# Reshaping an Antibody Fv Against a PqqD Family Protein

The target is a PqqD family protein from bacteria.

Target sequence: MTWQEGIDTLIRLMKGVLTMASQVRIPDSIAVHDLQGELLLLNSATGVSVSLDPMGTRMWLLIQEHHALDKVLDALLHEYDVTEAQCVHDLLSFVARMLEEGFIETGDVETS

Starting binder, heavy and light chains: VH: QVQLQESGPGLVKPSETLSLTCAVSGYSIEDLLSWGWIRQPPGKGLEWIGSIFFGGTTNYNPSLKSRVTISVDTSKNQFSLKLSSVTAADTAVYYCAGVTFSTDALGNWGQGTLVTVSS VL: QSVLTQPPSVSAAPGQKVTISCSGSSSNKGIKFVSWYQQLPGTAPKLLIYDNNKRPSGIPDRFSGSKSGTSATLGITGLQTGDEADYYCGTHKKYGVVVFGGGTKLEIK

Folding the sequences together gives this model.
């Protein structure tokens, strides 16, 4: 699978679910443990846990702070010396995994 | 193979709006990292006009920002340029171009279309 | 908007090599990723180099790129008369923003 085919697959899986301007939220059922600077997430509703590497930990913290994926992307682009293509790919991969495993949810209701 | 083709009037009167469309084939524009417009006045260099970035963020050249709008029609796999209040200084070859994730640069260009602003 | 400086022209004989520089001003902090474009007479620009030193498929290895600090260099070896063109550097800011250099005309004598 080429790099482009991988990103196209991620984009297609996420279409109709959210845009980069959409907000995501962390459900109350998620427990977060700091294990020597890396986060361990536990979904108490499903019993699933995941350990985040340093990049995943940073993405999680940015989601927690900003909620909107475009703001998370902007922060990552300022903090890391990576191409925009790589940064978007890594963020989409992380978000897709977190959505699939129930560690984040889309924001379905707007307050405006 | 991604292919881009500009279309629109080649002659525009001063003070009117320049309007161009870029048709994209071989790829969905929603799957590009970015897509946008560049122009080149005769005998001069390349000038970036504006782009739409993955996720919908739009950015414009500050010198043109008050006069330019770039939009997308995903159902037709097309994006467009509107440049208002044109003068002779807006005479140029206009290119549409796209950035795929694999190259992270303007790897796909249309052939260009000359737009002349004249009375 | 452009703050990338290129020499207006360079020239060389067939079979020789040439380099074309692209320099950022002090206000161009973080020129991280540079691309190079060839524009043959009467044609659209074509991507030669991306991500400082990578070649798209179909670009021969006699075209090369490098970057050091705020300066980038396009190298062309084994010059051919078909290489006579204008060459532009470009740097990608964020969110699809592109800054082009002023262009360099390559003359083959």
């Amino acid at each position: 699978m080429t790099w482009q085919e991988g990103i196209d697959t991620l984009i297609r899986l996420m279409k109709g679910v959210l845009t980069m301007a959409s907000q995501v939220r962390i459900p109350d059922s998620i427990a977060v443990h700091d294990l020597q600077g890396e986060l361990l997430l536990l979904n108490s509703a499903t019993g699933v846990s995941v350990s985040l590497d340093p990049m995943g930990t940073r993405m999680w913290l940015l989601i927690q702070e900003h909620h909107a994926l475009d703001k998370v992307l902007d922060a990552l682009l300022h903090e890391y010396d990576v191409t925009e293509a790589q940064c978007v790919h890594d963020l989409l991969s992380f978000v897709a995994r977190m959505l699939e495993e129930g560690f984040i949810e889309t924001g379905d209701v707007e307050t405006s | 193979q991604v292919q881009l083709q500009e279309s629109g009037p080649g002659l525009v009167k001063p003070s009117e709006t320049l309007s161009l469309t870029c048709a994209v084939s071989g790829y969905s524009i929603e799957d590009l990292l970015s897509w946008g417009w560049i122009r080149q006045p005769p005998g001069k260099g390349l000038e970036w006009i504006g782009s739409i970035f993955f996720g919908g963020t739009t950015n414009y050249n500050p010198s043109l920002k008050s006069r330019v709008t770039i939009s997308v029609d995903t159902s037709k796999n097309q994006f467009s340029l509107k440049l208002s209040s044109v003068t002779a200084a807006d005479t140029a070859v206009y290119y549409c171009a796209g950035v795929t994730f694999s190259t992270d640069a303007l790897g796909n260009w249309g052939q260009g279309t000359l737009v002349t602003v004249s009375s | 908007q452009s703050v990338l400086t290129q020499p207006p022209s360079v020239s060389a004989a067939p079979g020789q090599k040439v380099t074309i520089s692209c320099s950022g001003s002090s206000s161009n902090k973080g020129i991280k990723f540079v691309s190079w474009y060839q524009q043959l007479p009467g044609t659209a620009p074509k991507l030669l180099i991306y991500d400082n030193n990578k070649r798209p498929s179909g670009i021969p290895d006699r075209f090369s790129g490098s970057k050091s600090g705020t300066s980038a260099t396009l190298g062309i070896t084994g010059l051919q008369t078909g290489d006579e063109a204008d060459y532009y550097c470009g740097t990608h800011k964020k969110y699809g923003v592109v800054v082009f250099g002023g262009g360099t005309k390559l003359e083959i004598k």

Every structure and every outcome below is a model's prediction, not a laboratory result. Numbering runs sequentially along each chain shown. H: and L: mark the binder's heavy and light chains, and residues without a prefix belong to the target.

## CDR-H3 and CDR-L2

Round 1 tested H:Phe101→Val / L:Asp51→Leu. The pair was predicted to be damaging, by a plain margin, and the incumbent stayed as it was. H:Phe101, in CDR-H3, had packed against Ile7, Ile11, Ala85 and Val88, with its backbone hydrogen-bonded to Trp3. H:Val101 packed only against Trp3 and Ile7. In CDR-L2, residue 51 made only slight contact with Thr83, both as Asp and as Leu. Valine's smaller side chain probably covered less of the nonpolar surface, though the paired edits leave the blame formally unassigned.

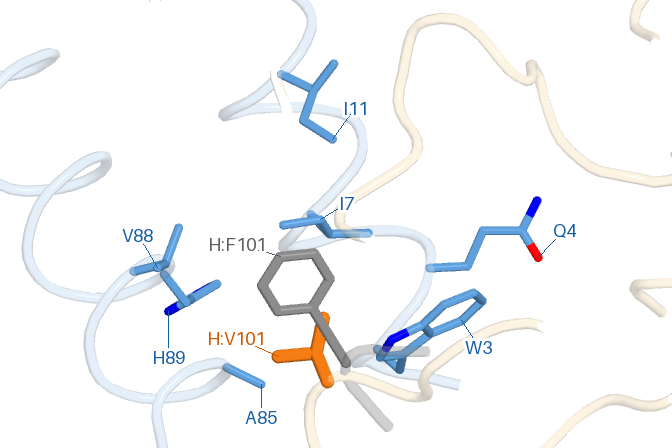
H:Phe101→Val, with the old side chain in gray, the new one in orange and target residues, including Ile7, Ile11, Ala85 and Val88, in blue. Dashes in these pictures mark polar contacts in a single prediction; the text follows the consensus of the predictions, so the two can differ.

## The first two heavy chain loops

Round 2 tested H:Glu30→His / H:Leu33→Asp, both in CDR-H1. Predicted affinity decreased sharply, and the incumbent was kept. H:Glu30 had formed a salt bridge with Lys15, while H:Leu33 had packed against Glu84 and Ala85. With both replaced, the model no longer placed the binder with confidence, so there were no new contacts to read. Losing the negative charge opposite Lys15 may have contributed, but the two edits cannot be separated.

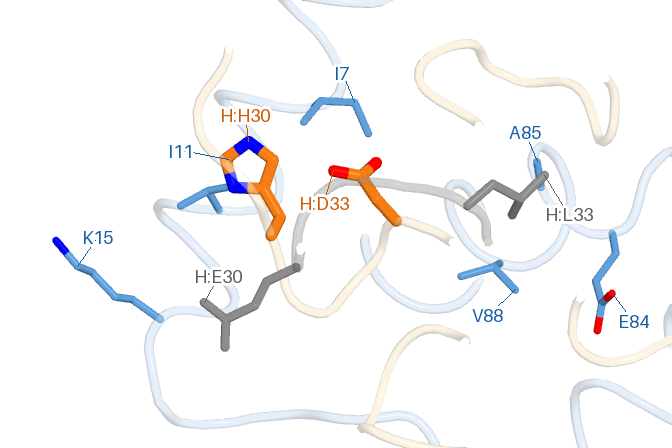
H:Glu30→His and H:Leu33→Asp, drawn with target residues including Lys15, Glu84 and Ala85.

Round 3 returned to CDR-H1 and added CDR-H2, with H:Leu33→Ile / H:Phe54→Ile. This version was expected to be a much weaker binder, and it was not carried forward. H:Phe54 had reached Ile11, Met20, Val88 and Leu92, a thoroughly nonpolar patch, and H:Leu33 had packed beside it on Glu84 and Ala85. Once again the modelled placement was unreliable. Both replacements were nonpolar, so polarity does not explain the loss. The missing aromatic ring at position 54 is one possible cause.

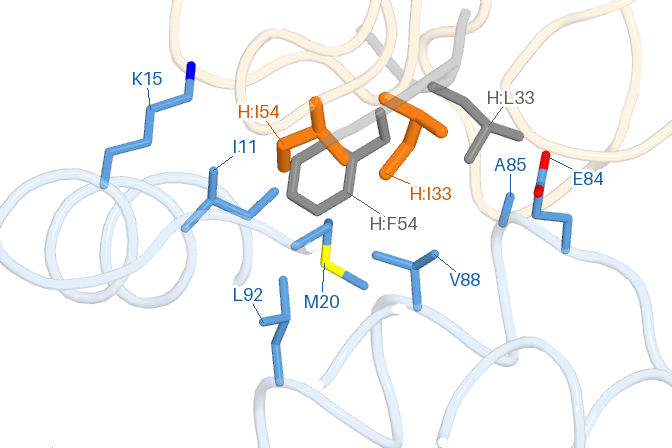
H:Phe54→Ile and H:Leu33→Ile, drawn with target residues including Ile11, Met20, Val88 and Leu92.

## Where heavy and light loops share the surface

Round 4 tested H:Gly55→Asp / L:Tyr95→Asp. The result was computed to be unfavorable, and the incumbent survived. H:Gly55, in CDR-H2, had only grazed Met20. L:Tyr95, in CDR-L3, had done more: it packed against Asp74 and hydrogen-bonded to it, and its backbone hydrogen-bonded to Glu84. In the new model the binder sat differently on the target. H:Asp55 lay at the fringe of Ala31, Leu42 and Ser44, and L:Asp95 only brushed Thr46. Placing an acid where Asp74 and Glu84 had been neighbors may have helped drive the original pose apart, but either edit could have been responsible.

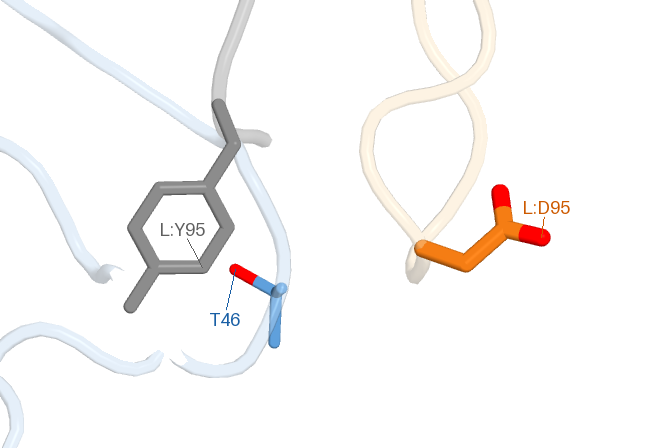
L:Tyr95→Asp, with the old binder laid onto the new pose and the target's Thr46 drawn.

Round 5 tested H:Leu33→Val / L:Phe33→Asn. Predicted binding was greatly reduced, so neither edit was adopted. H:Leu33 had its place on Glu84 and Ala85, while L:Phe33, in CDR-L1, had packed against the loop residues Val82 and Thr83. The model offered no dependable position for the new pair. Asparagine is smaller and more polar than phenylalanine, which plausibly suits that packing role poorly, but the share owed to each edit is unknown.

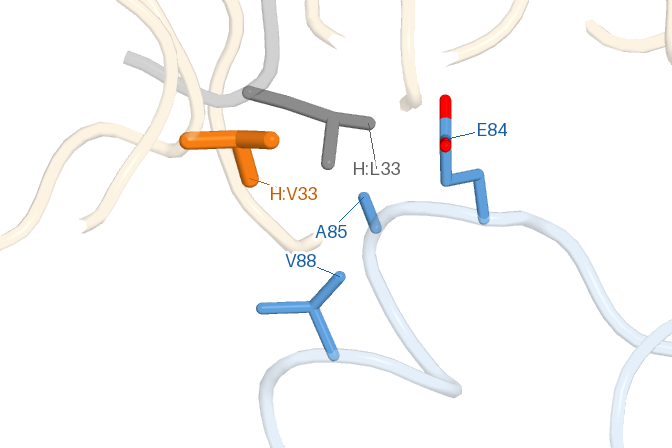
H:Leu33→Val, drawn with the target's Glu84, Ala85 and Val88.

## CDR-H3 and the light chain loops

Round 6 made one edit, H:Asp104→Glu, in CDR-H3. Predicted binding was essentially unchanged, and the incumbent kept its aspartate. The side chain of H:Asp104 had hydrogen-bonded to the backbone of Glu84 and packed against Ala85. H:Glu104 kept both contacts and added hydrogen bonds to Thr83 and to the backbone of Ala85, as well as packing on Thr83. Meanwhile L:Phe33 lost its packing on Val82. Both residues are acids of similar character, which may be why the swap was tolerated.

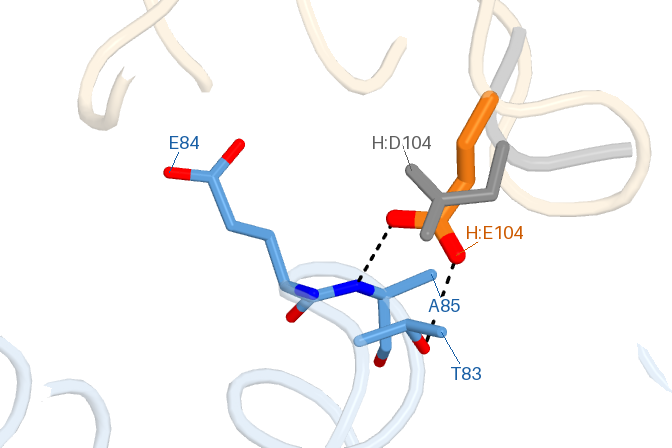
H:Asp104→Glu, drawn with the target's Thr83, Glu84 and Ala85.

Round 7 tested L:Lys94→Arg / L:Tyr95→Arg, neighbors in CDR-L3. The pair was computed to be favorable, by a plain margin, and became the new incumbent. L:Lys94 had formed a salt bridge with Asp74 and a hydrogen bond to His78; L:Arg94 kept the salt bridge and packed against Leu77 instead. L:Tyr95 had leaned on Asp74, whereas L:Arg95 formed salt bridges with both Asp74 and Glu84, packed against Leu73, and hydrogen-bonded through its side chain to the backbone of Asp70. Its own backbone kept the hydrogen bond to Glu84. Added positive charge beside two acids is the likeliest reason, although the pair was scored as a unit.

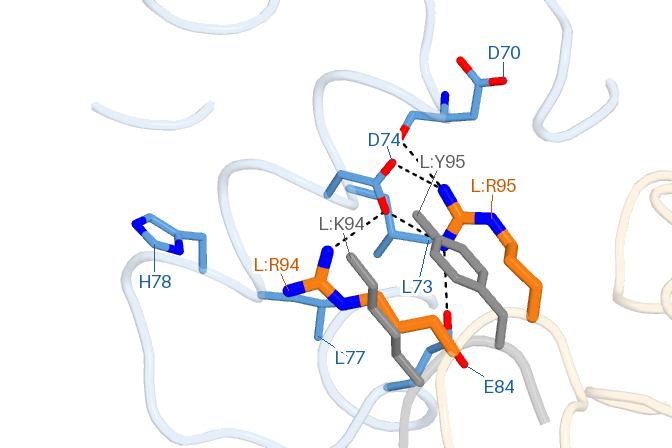
L:Lys94→Arg and L:Tyr95→Arg, drawn with target residues including Asp70, Leu73, Asp74 and Glu84.

Round 8 tested L:Phe33→Val alone. It was expected to be a weaker binder, plainly so, and was set aside. In the incumbent, L:Phe33 packed against Val82 and Thr83; L:Val33 hardly met Thr83 at all. L:Arg95 also lost its packing on Leu73. Because valine is nonpolar too, the smaller side chain without a ring is the probable problem.

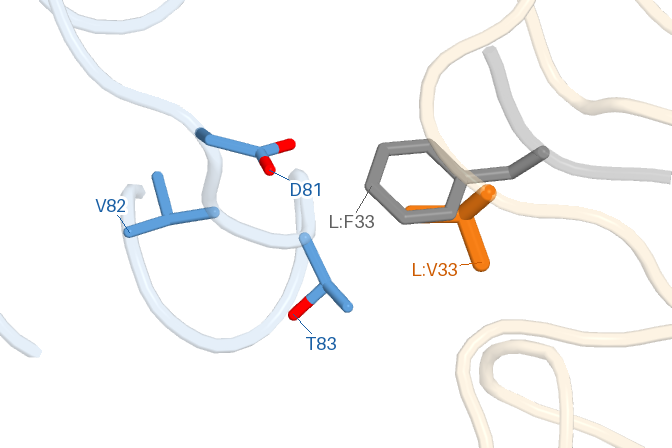
L:Phe33→Val, drawn with the target's Asp81, Val82 and Thr83.

Round 9 returned to CDR-H3 with H:Phe101→Trp. Predicted affinity increased by a plain margin, and the tryptophan was carried forward. In the incumbent model H:Phe101 packed against Ala85 and Val88. H:Trp101 kept both and extended to Ile7 and His89, while L:Phe33 gained packing on Asp81. A larger aromatic side chain probably covered more of this helical surface, and as a single edit it can take the credit.

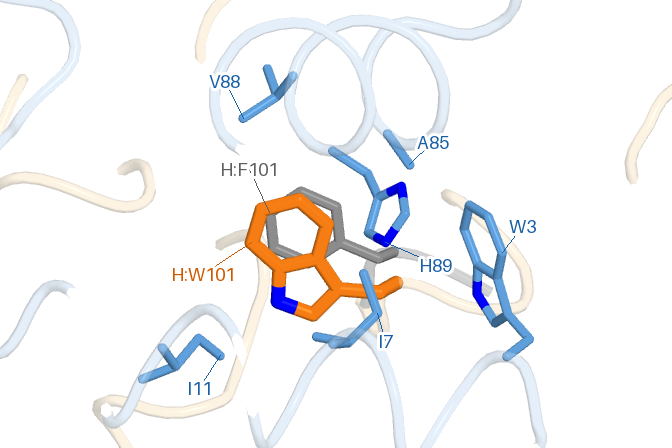
H:Phe101→Trp, drawn with target residues including Ile7, Ala85, Val88 and His89.

## The heavy chain loops and their light chain neighbors

Round 10 tested H:Phe54→Leu / L:Arg95→Tyr. The combination was predicted to be severely damaging, and the incumbent stood. H:Phe54 had packed against Ile11 and Leu92; H:Leu54 made only marginal contact with Met20, Val88 and Leu92. L:Tyr95 packed on Met20, Asp70 and Leu73 and kept the hydrogen bonds to Asp70 and Glu84, but it gave up the salt bridges with Asp74 and Glu84. Lost charge pairing at L:95 may have mattered, as may the weaker packing at H:54; the round does not separate them.

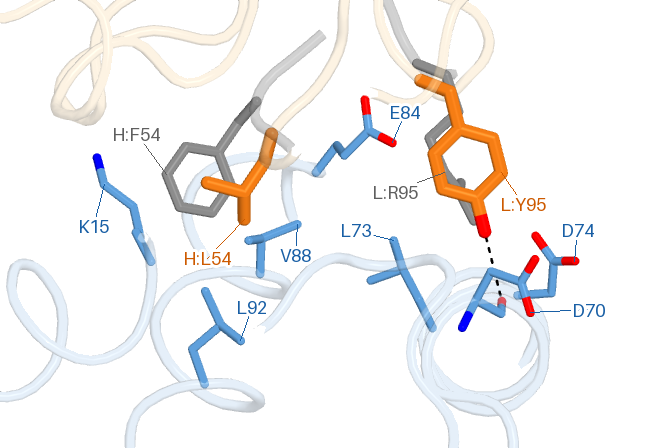
L:Arg95→Tyr and H:Phe54→Leu, drawn with target residues including Asp74, Glu84, Val88 and Leu92.

Round 11 tested H:Asp31→Tyr / H:Gly55→Leu. Together the edits were predicted to be advantageous, by a plain margin, and both entered the incumbent. H:Asp31, in CDR-H1, had sat close to Asp8, a residue of like charge. H:Tyr31 instead hydrogen-bonded to Asp8 and packed against it, Ile7 and Ile11. H:Gly55 had scarcely touched Thr19, while H:Leu55 packed against Met14. Removing the clash of negative charges is a reasonable explanation, but the gain belongs to the pair.

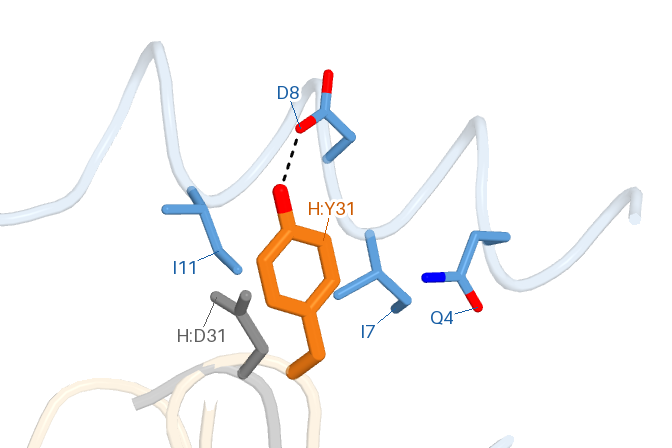
H:Asp31→Tyr, drawn with the target's Gln4, Ile7, Asp8 and Ile11.

Round 12 tested H:Leu55→Met by itself. It was computed to be unfavorable, a plain loss, and leucine remained. H:Leu55 had packed only on Met14, whereas H:Met55 touched Met14, Leu18, Thr19, Met20 and Leu92. Nearby, H:Phe54 lost its packing on Ile7 and Leu10 but gained Val88. The contacts do not settle why a residue that touched more was ranked lower.

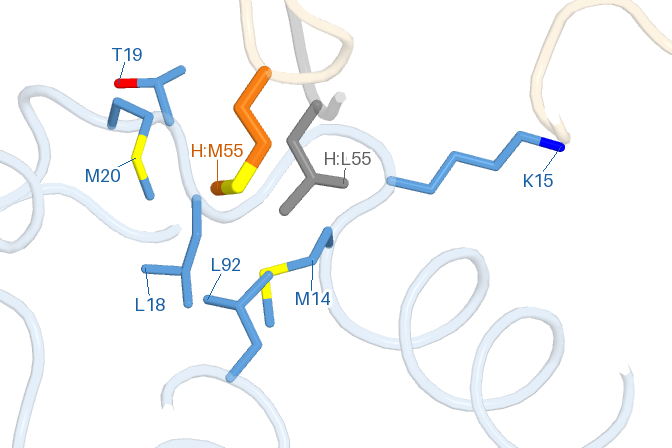
H:Leu55→Met, drawn with target residues including Met14, Leu18, Thr19 and Met20.

Round 13 tested H:Tyr31→Glu / H:Leu55→Tyr. Predicted affinity decreased by a large margin, and the incumbent was retained. H:Tyr31 had packed around Asp8 and hydrogen-bonded to it; H:Glu31 held no steady contact with the target. H:Tyr55 moved onto Met20 and Val88 and hydrogen-bonded to Glu84, yet H:Glu30 lost its packing on Lys15. Another negative charge near Asp8 was probably unwelcome, though the tyrosine at 55 may share the blame.

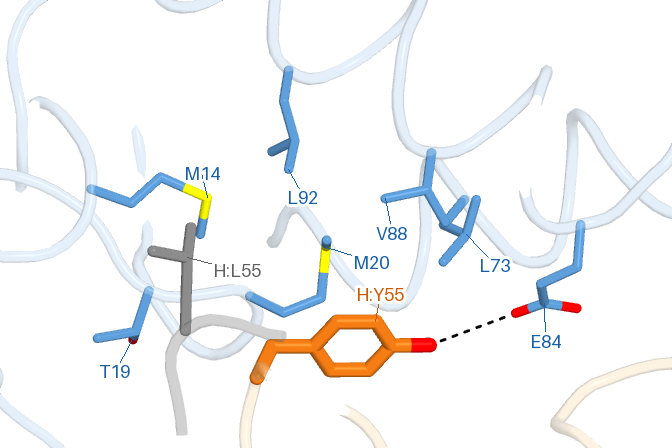
H:Leu55→Tyr, drawn with target residues including Met14, Met20, Glu84 and Val88.

Round 14 tested H:Phe54→Met / L:Phe33→Gln. The double edit was expected to be a far weaker binder, and both phenylalanines stayed. H:Phe54 had packed against Ile7, Leu10, Ile11 and Leu92; H:Met54 shifted to Met20 and Val88. The side chain of L:Gln33 hydrogen-bonded to the backbone of Val82 and still packed on Thr83. H:Tyr31 also lost its hydrogen bond to Asp8. Two aromatic rings disappeared at once, a plausible cause that cannot be divided between them.

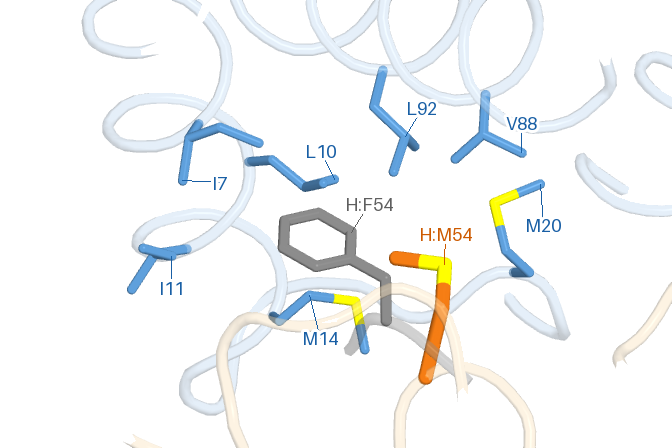
H:Phe54→Met, drawn with target residues including Ile7, Leu10, Ile11 and Leu92.

Round 15 tested H:Glu30→Gln / L:Arg95→Lys. Predicted binding was reduced by a large margin, leaving the incumbent in place. H:Glu30 had held its salt bridge with Lys15; H:Gln30, which is uncharged, merely skimmed Ile11 and Lys15. L:Lys95 kept the salt bridge with Asp74 and the backbone hydrogen bond to Glu84, but lost the salt bridge with Glu84 and the packing on Leu73. Weaker charge pairing at both sites fits the result, in proportions the round cannot reveal.

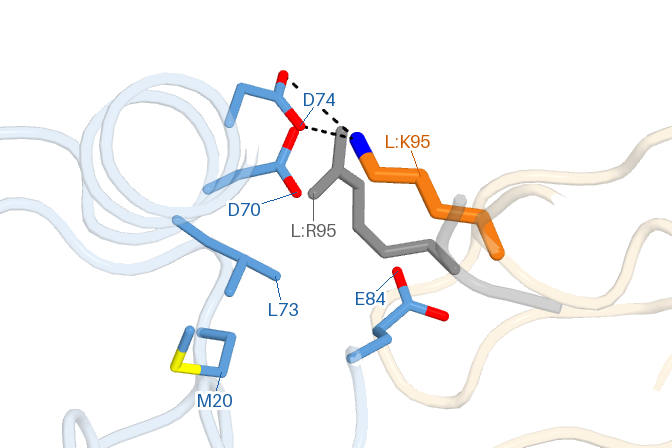
L:Arg95→Lys, drawn with target residues including Leu73, Asp74 and Glu84.

Round 16 tested H:Phe53→Trp / H:Trp101→Phe. The exchange was computed to be unfavorable, by a plain margin, and was not adopted. H:Phe53, in CDR-H2, had packed on Met20, Glu84 and Val88; H:Trp53 packed on Leu73 and Glu84 and hydrogen-bonded to Glu84. H:Phe101 gained Ile11 and a backbone hydrogen bond to Gln4 but lost His89. H:Tyr31 lost its hydrogen bond to Asp8. The smaller ring at 101 may explain part of the loss, but the effect of tryptophan at 53 remains unresolved.

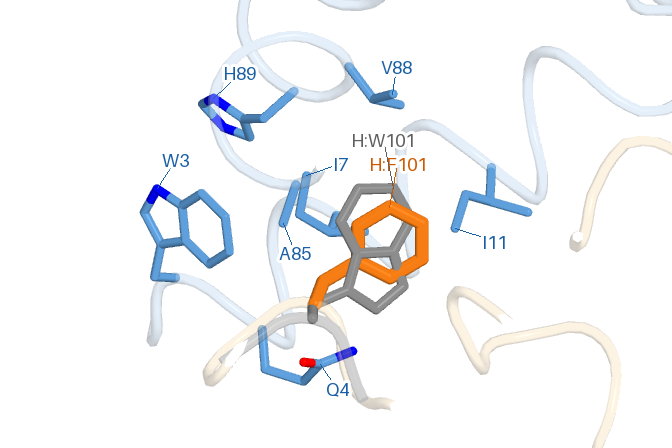
H:Trp101→Phe, drawn with target residues including Trp3, Ile7, Ile11 and His89.

## The whole interface

The best design was the incumbent left by round 11. It carried H:Asp31→Tyr, H:Gly55→Leu, H:Phe101→Trp, L:Lys94→Arg and L:Tyr95→Arg, and was predicted to bind far better than the starting Fv.

Best design, heavy and light chains: VH: QVQLQESGPGLVKPSETLSLTCAVSGYSIEYLLSWGWIRQPPGKGLEWIGSIFFLGTTNYNPSLKSRVTISVDTSKNQFSLKLSSVTAADTAVYYCAGVTWSTDALGNWGQGTLVTVSS VL: QSVLTQPPSVSAAPGQKVTISCSGSSSNKGIKFVSWYQQLPGTAPKLLIYDNNKRPSGIPDRFSGSKSGTSATLGITGLQTGDEADYYCGTHKRRGVVVFGGGTKLEIK

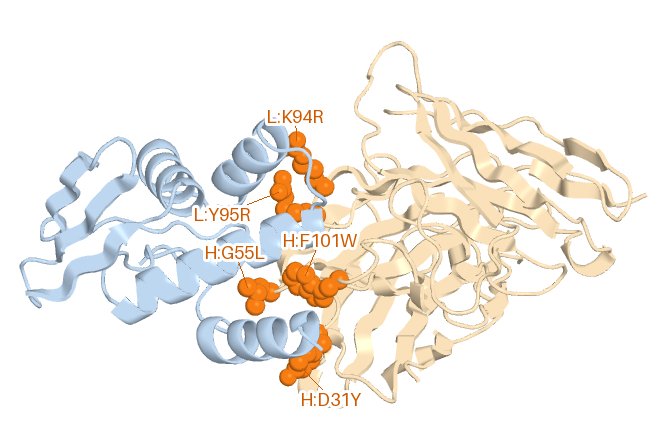
The complete complex, with the target in pale blue, the binder in pale orange and the side chains that differ from the start shown as orange spheres.

## What this target wants from a binder

The predictions favor broad nonpolar and aromatic packing, framed by well-placed charges. The clearest lessons come from single edits. H:101 favors tryptophan over phenylalanine against Ile7, Ala85, Val88 and His89. L:33 favors phenylalanine over valine beside Val82 and Thr83. H:55 favors leucine over methionine near Met14, for reasons the contacts leave open. H:104 accepts either aspartate or glutamate.

Other lessons rest on paired edits and deserve more caution. Arginine at L:94 and L:95 suits the acids Asp74 and Glu84, and glutamate at H:30 suits Lys15. Tyrosine at H:31 appears to suit Asp8 better than an acid does. H:33 and H:54 are best left as leucine and phenylalanine, since every round that replaced either one brought a large predicted loss. H:53 was tested only once, alongside another edit, so keeping its phenylalanine is merely the safer choice.

What to avoid follows from the same chemistry: acids facing Asp8 or the Asp74 and Glu84 pair, loss of the negative charge opposite Lys15, and smaller or more polar side chains where an aromatic ring covers the nonpolar surface. Nor is a longer list of contacts enough by itself, as methionine at H:55 showed.